Design review of a minibinder against an XRE family transcriptional regulator

This site asks a binder to cover greasy side chains while accommodating the amides and charges that lie among them. It belongs to an XRE family transcriptional regulator from Burkholderiales, possibly a single domain of it, and combines a largely helical surface with a loop near the N-terminus.

The target sequence is: MNNLPLLGGAVNGPSFLPVDEVAKCLTYREIVRLSWAHRRVKGMTQRTLAELIGCYPSHVSDYLQSDDKPARRDLPAQRLGEWASAVGNWGVQQWLNRQANLTIMEEVIAQRAA

The starting design, a 91-residue minibinder, is: SESFLIKYLKRSKKFIKEDKEKYGPVLAFASIFVILSFFISGETDELIKEASKEDIKEYLKFLKDLYKNEALPIGEKYGLKFSEDIKEYFN

Modelled complex:
């Protein structure tokens, strides 16, 4: 994994999104769209984002489509660092870690069900 | 017997360790941020209500150490910042 702050924006690393906004996202694709909506550079195009994360513009378009069809490409894990650096926020990483922590809590609490 | 709060604490420690080893310090910072956020947002309140005073103290010490000794050094090195509510509580 690259040290993304050193490569793309050493002065201002990505920020964290408000916890309540991240918590409202029910799916991976919803948080990807929220992360894009919160992009630091509002004039950034999907084409520019594709260039920054190393993929075709059509892939970024797929990541952002709200219809969530099975054929749509998802933002792959290997591009999460570049995505965060390009959009300026850790929203996707926040959401993924939230899902993992919810699973941990569910497993601990399940011991009550005897 | 071990409270559910302490069980959760132990699982959180394991999760952070594995995140650091697999994905490096930047993503570990994000994991730490989520864990601190769960406390601040009240998502662990059910577990806290069941725990002894001693277990609650251990949990709060864990969170404070995590913030101060793990997250802040990573944040300084990589330019990562917490939200103001987390800073306010743990500083």
């Amino acid at each position: 994994m690259n040290n993304l702050p050193l490569l793309g924006g050493a002065v201002n690393g990505p920020s964290f999104l408000p916890v309540d906004e991240v918590a409202k996202c029910l799916t991976y694709r919803e948080i990807v769209r929220l992360s894009w909506a919160h992009r630091r550079v509002k004039g950034m195009t999907q084409r520019t984002l594709a260039e920054l994360i190393g993929c075709y513009p059509s892939h970024v378009s797929d990541y952002l489509q709200s219809d969530d069809k099975p054929a749509r490409r998802d933002l792959p894990a290997q591009r999460l660092g570049e995505w965060a650096s390009a959009v300026g926020n850790w929203g996707v990483q926040q959401w993924l870690n939230r899902q993992a922590n919810l699973t941990i809590m569910e497993e601990v609490i399940a011991q009550r069900a005897a | 017997s071990e409270s559910f709060l302490i069980k959760y604490l132990k699982r959180s420690k394991k999760f952070i360790k594995e995140d650091k080893e697999k994905y490096g310090p930047v993503l570990a910072f994000a994991s730490i941020f989520v864990i601190l956020s769960f406390f601040i947002s009240g998502e662990t309140d059910e577990l806290i209500k069941e725990a002894s005073k001693e277990d609650i103290k251990e949990y709060l010490k864990f969170l404070k150490d995590l913030y101060k000794n793990e997250a802040l050094p990573i944040g300084e090195k990589y330019g990562l910042k917490f939200s103001e509510d987390i800073k306010e509580y743990f500083n």

All structures and changes in binding described here are computed, and none is measured. Each step makes one replacement in the working design, meaning the best-ranked binder up to that point.

The first step, Y8S, replaces Tyr8 in the binder's first helix, which hydrogen-bonds to the target's Asn101 and rests against its Ile104 and Met105. With this replacement, predicted affinity for the target falls. No reliable bound arrangement emerges, and Tyr8 stays. Serine keeps a hydroxyl but probably lacks the reach and surface of the ring.

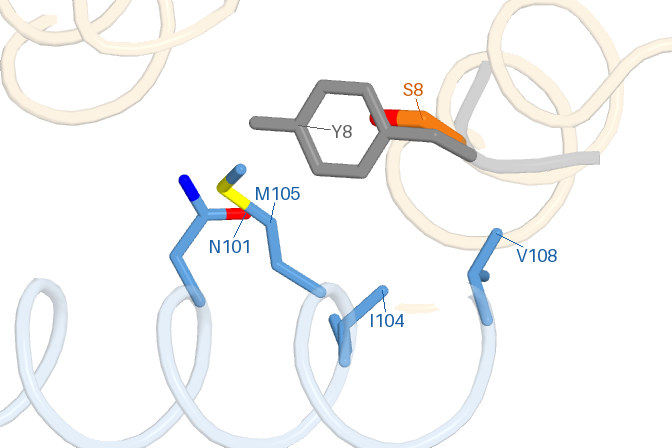
Y8S is overlaid on the working design's pose near target Asn101, Ile104, Met105 and Val108, with the old side chain gray, the new one orange and target residues blue. These views use one predicted model apiece and draw its polar contacts as dashes; only those that persist from model to model count as bonds in the text.

G79L alters a binder loop glycine whose backbone hydrogen-bonds to that of target Gly13. Relative to the working design, it is predicted to disfavor complex formation. The variant cannot be placed with confidence and is set aside. The loop may need a backbone shape that glycine adopts more easily than leucine.

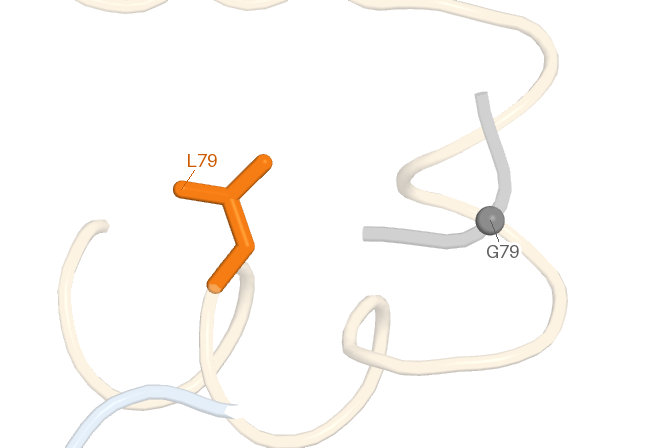
G79L is overlaid on the working design's pose, with no target residue near enough to draw.

Y8Q returns to the binder tyrosine that meets target Asn101, Ile104 and Met105. It weakens predicted binding. The binder's placement is again uncertain, and the tyrosine is retained. Glutamine can form hydrogen bonds, so that ability alone seems insufficient here.

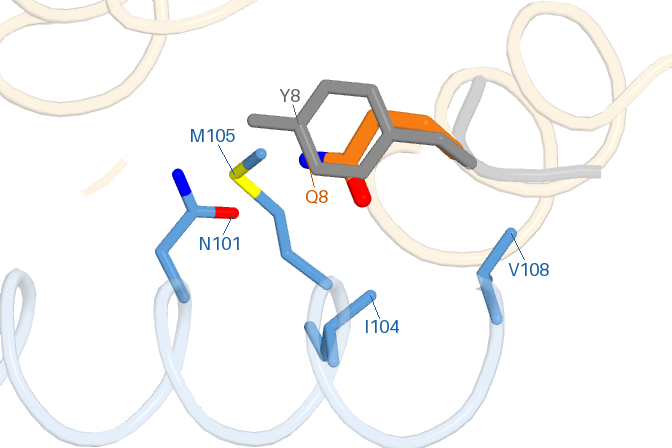
Y8Q is overlaid on the working design's pose beside target Asn101, Ile104, Met105 and Val108.

A30Q lengthens Ala30 in the binder's second helix, where it touches target Phe16. Against the working design, computed binding is about equivalent. The glutamine keeps that contact, reaches target Trp90 and Gln93, and hydrogen-bonds to target Asn97. However, binder Ser31 loses its own bond to that asparagine, and binder Phe15 and Leu27 part from target Ala100 and Gln93, respectively. Gains and losses may cancel, and the replacement is not kept.

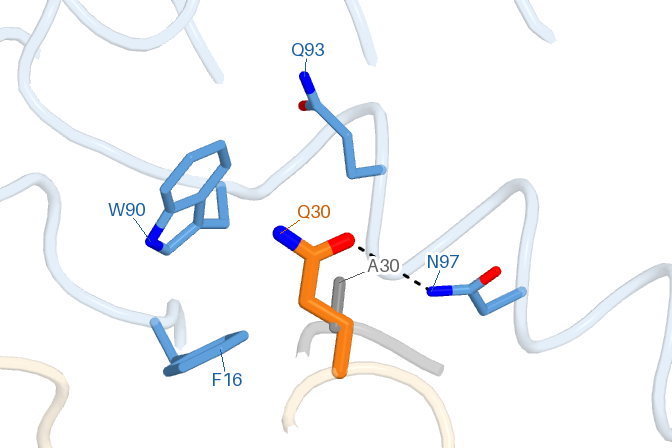
A30Q is shown with target Phe16, Trp90, Gln93 and Asn97.

E46D shortens a glutamate in the binder's third helix that only grazes target Arg112. On this prediction, it would make binding little different. The aspartate has no lasting target contact, while binder Leu80 picks up target Phe16 and binder Val34 leaves target Gln94. There is probably little to lose from so marginal a contact, and the glutamate stays.

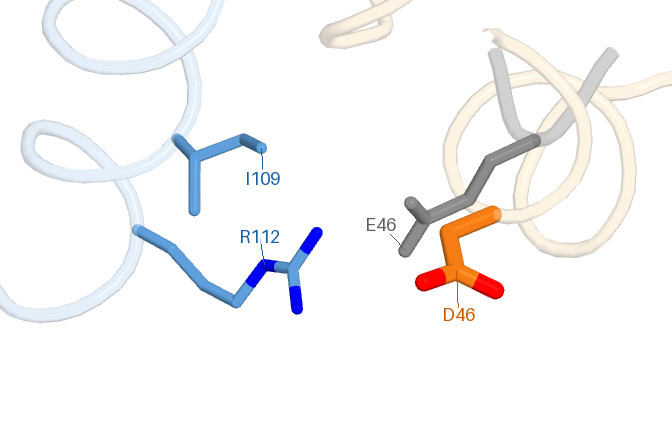
E46D is shown with target Ile109 and Arg112.

F4L replaces a phenylalanine in the binder's first helix that lies against target Val108, Gln111 and Arg112. The predicted verdict is improved binding. Leucine retains the contacts with target Val108 and Arg112, and binder Leu27 gains one with target Trp90. A smaller hydrophobic side chain may let the binder settle more comfortably. F4L enters the working design.

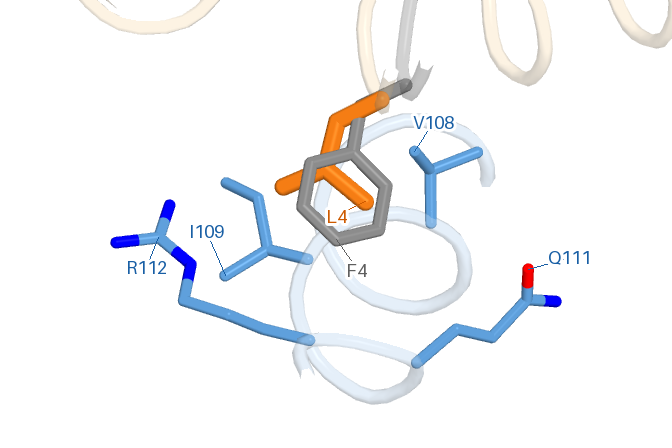
F4L is shown with target Val108, Ile109, Gln111 and Arg112.

S37I modifies the binder's second helix at a serine touching target Val19. Modelled affinity holds roughly steady. Isoleucine meets the same valine and finds no new partner, which may be why its extra hydrophobic surface brings no benefit. The serine remains.

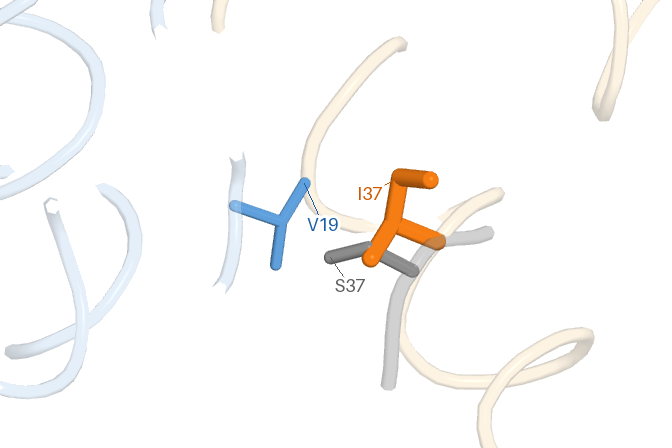
S37I is shown with target Val19.

F38S removes a ring in the binder's second helix that covers target Arg98, Asn101, Leu102 and Met105. Relative to the working design, it seems to leave predicted complex formation largely unaffected. The serine hydrogen-bonds to target Asn101 and binder Glu46 forms a salt bridge with target Arg112, although binder Lys7 loses target Val108. The polar gains may offset the lost packing. The working design keeps Phe38.

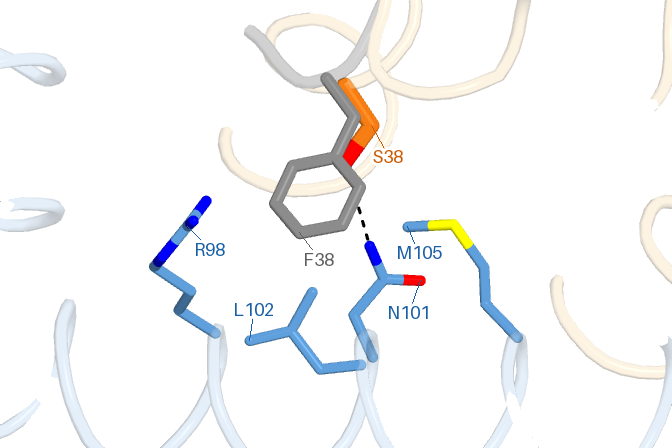
F38S is shown with target Arg98, Asn101, Leu102 and Met105.

F29D puts an acid in place of binder Phe29, a second-helix residue that leans on target Phe16. It weakens computed binding. Aspartate scarcely reaches the target ring, and binder Leu27 and Phe33 lose target Trp90 and Val19, respectively. A short, charged side chain is probably a poor cover for this aromatic surface, and it is not adopted.

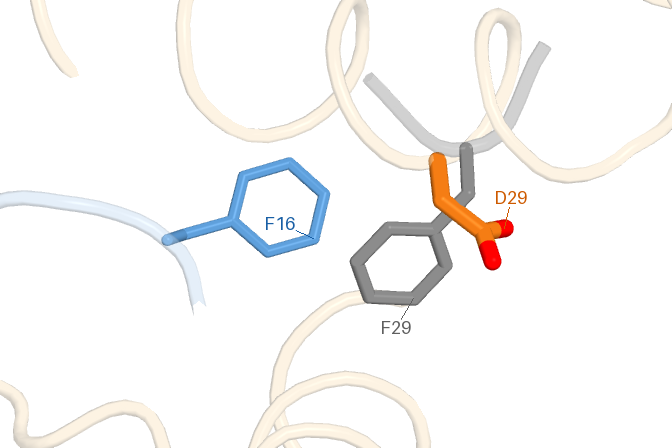
F29D is shown with target Phe16.

V34E changes a valine in the same binder helix that sits against target Asn97, Arg98 and Asn101. Compared with the working design, expected binding is about equivalent. The glutamate lies along target Gln94 and Asn97 without forming a salt bridge to target Arg98, and binder Ser31 loses its bond to target Asn97. These polar surroundings may tolerate a charge without rewarding it. The valine stays.

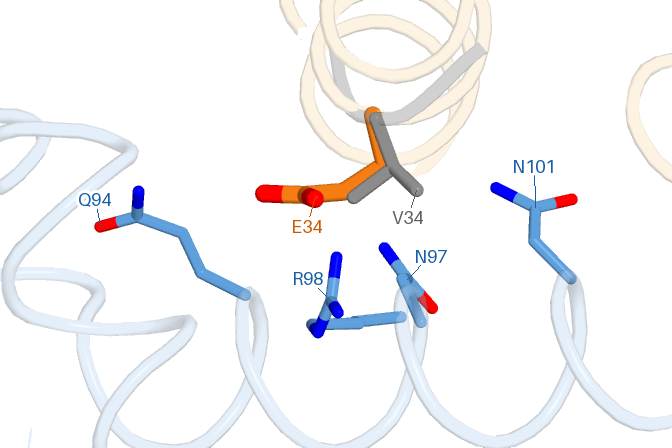
V34E is shown with target Gln94, Asn97, Arg98 and Asn101.

S37L revisits the binder serine that touches target Val19. On this prediction, it would make binding much weaker. There is no dependable model of the complex, and the variant is dropped. Since isoleucine is tolerated here, shape is a likelier cause than size or hydrophobicity: leucine branches farther from the backbone and may crowd its neighbors.

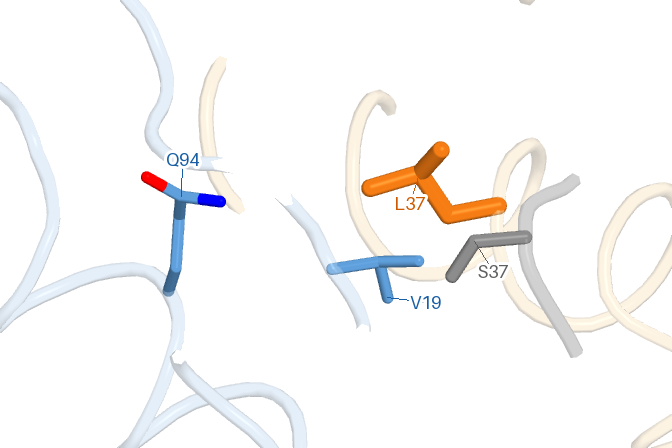
S37L is overlaid on the working design's pose near target Val19 and Gln94.

L4Y places a ring at binder Leu4, which contacts target Val108 and Arg112. The computed verdict is greatly worsened binding. The binder finds no convincing position, so Leu4 stays. Leucine outranks both phenylalanine and tyrosine, suggesting limited room for a rigid ring, and the hydroxyl may add a further penalty.

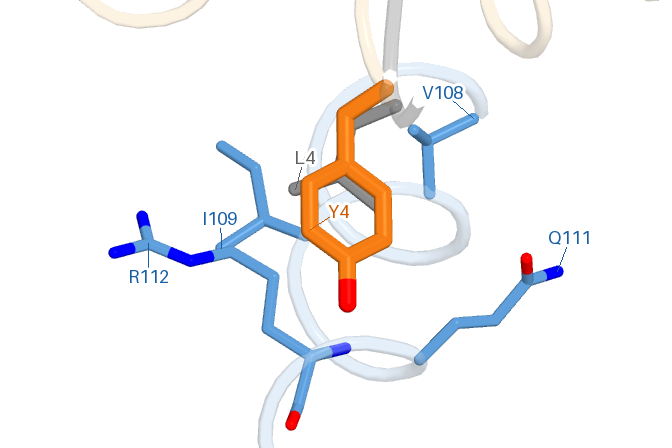
L4Y is overlaid on the working design's pose near target Val108, Ile109, Gln111 and Arg112.

Y8E replaces binder Tyr8, which now contacts target Val108 as well as Asn101, Ile104 and Met105. It sharply weakens predicted binding. The bound arrangement is unresolved, and the tyrosine is kept. Like serine and glutamine, glutamate removes the ring, and it probably also brings a charge against a hydrophobic patch.

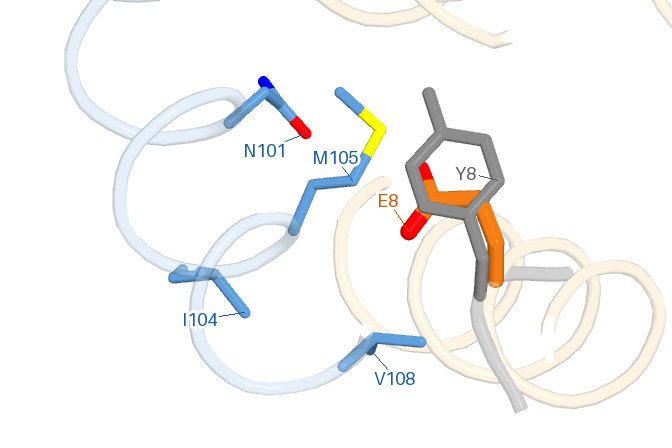
Y8E is overlaid on the working design's pose beside target Asn101, Ile104, Met105 and Val108.

F33I exchanges a phenylalanine in the binder's second helix that spans target Phe16 and Val19. Set against the working design, modelled binding is much the same. Isoleucine only brushes target Val19, and binder Ser37 loses touch with that residue. The contacts do not explain why these losses cost so little. The phenylalanine is retained.

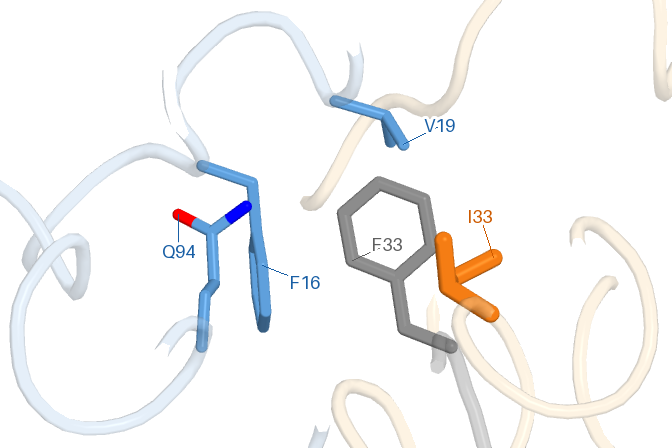
F33I is shown with target Phe16, Val19 and Gln94.

A30V adds a branch to the binder alanine facing target Phe16. With this replacement, predicted affinity rises greatly. Valine contacts target Phe16, Trp90 and Gln93. Binder Phe33 gains target Gln94, binder Phe82 gains target Phe16, and the backbone bond from binder Gly79 to target Gly13, seen in the starting design, reappears. Meanwhile binder Leu27 leaves target Trp90 and Gln93, and binder Val34 leaves target Asn101. Glutamine at position 30 reaches the same rings without benefit, so valine's advantage probably lies in filling the space with a compact, nonpolar group. A30V joins F4L in the working design.

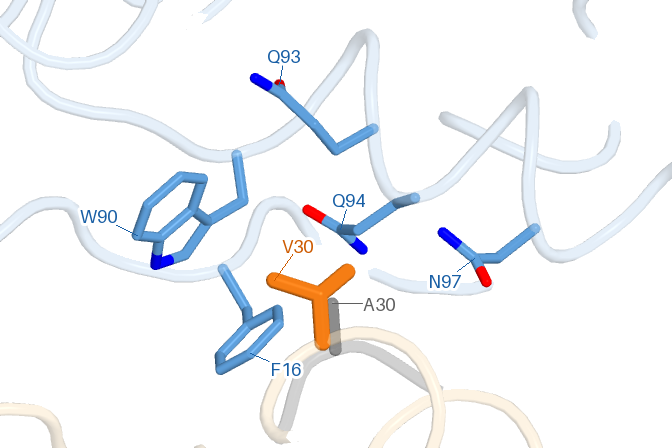
A30V is shown with target Phe16, Trp90, Gln93, Gln94 and Asn97.

A71Y enlarges an alanine in the binder's fourth helix that has no consistent contact with the target. Relative to the working design, it is predicted to favor complex formation. The tyrosine merely skims target Phe16. Binder Lys81 now meets target Ser15 and approaches the similarly charged target Arg40, while binder Gly79 and Phe82 lose their contacts with target Gly13 and Phe16. These shifts offer no clear explanation for the gain. A71Y is carried forward.

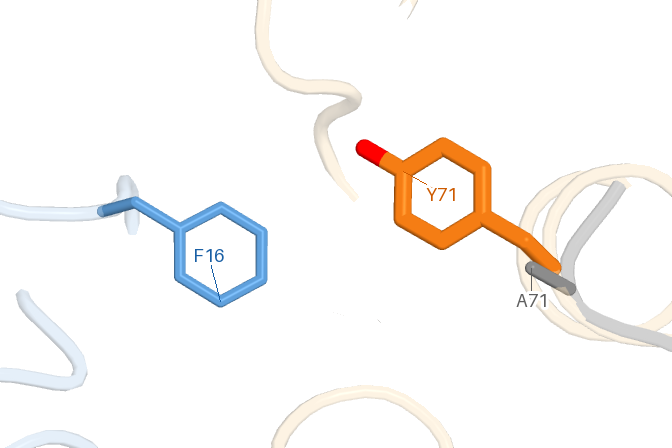
A71Y is shown with target Phe16.

K81V replaces that binder loop lysine, which touches target Asn12 and Ser15 and lies near target Arg40. On this prediction, it would leave binding about the same. Valine rests along target Gly13, Pro14 and Ser15, while binder Glu46 loses its salt bridge with target Arg112. That loss may balance any relief of charge repulsion, and the lysine stays.

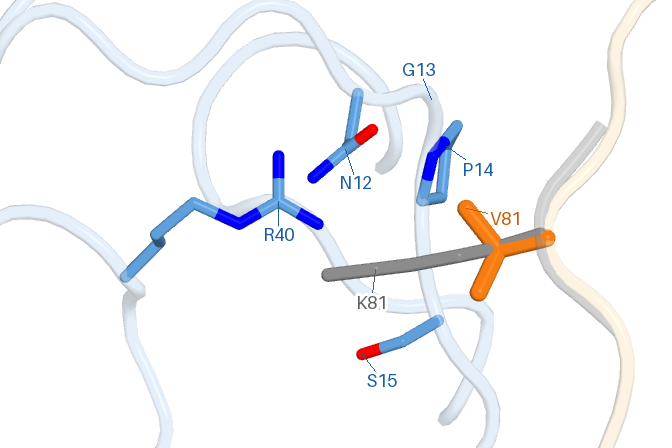
K81V is shown with target Asn12, Gly13, Pro14, Ser15 and Arg40.

The best design overall is F4L/A30V/A71Y, which has a confidently modelled interface and far better predicted binding than the start.

Its sequence is: SESLLIKYLKRSKKFIKEDKEKYGPVLAFVSIFVILSFFISGETDELIKEASKEDIKEYLKFLKDLYKNEYLPIGEKYGLKFSEDIKEYFN

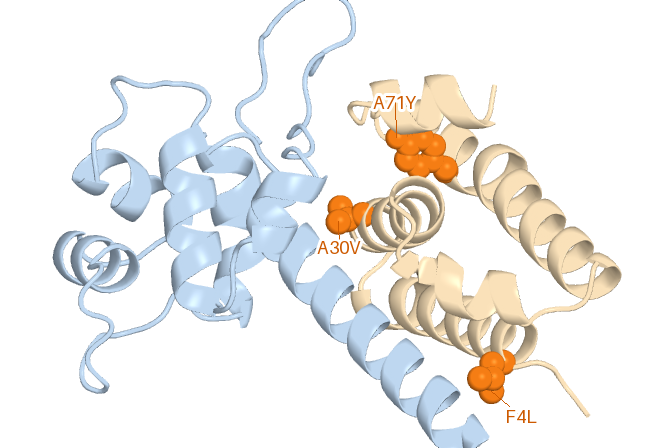
The whole final complex is shown with the target pale blue, the binder pale orange and the side chains of F4L/A30V/A71Y as orange spheres.

Against this target, the predictions favor well-fitted hydrophobic cover in two places. Along the target helix bearing Asn101 to Arg112, they favor leucine over an aromatic ring at binder position 4, and tyrosine at position 8 for its combination of packing and a hydrogen bond. Around target Phe16 and Trp90, they favor compact valine at binder position 30 and phenylalanine at 29. Tyrosine at binder position 71 also helps, for unclear reasons.

Polar contacts accompany this packing in the final model. Binder Lys7 and Ser31 hydrogen-bond to target Gln111 and Asn97, binder Arg11 and Glu43 pair with target Glu107 and Arg98, and binder Glu46 and Glu50 both pair with target Arg112, though their individual worth is mostly untested. Binder positions 33, 34, 38, 46 and 81 each tolerate the one replacement tried. The predictions argue against serine, glutamine or glutamate at binder position 8, aspartate at 29, tyrosine at 4, and leucine in place of either Ser37 or the loop's Gly79.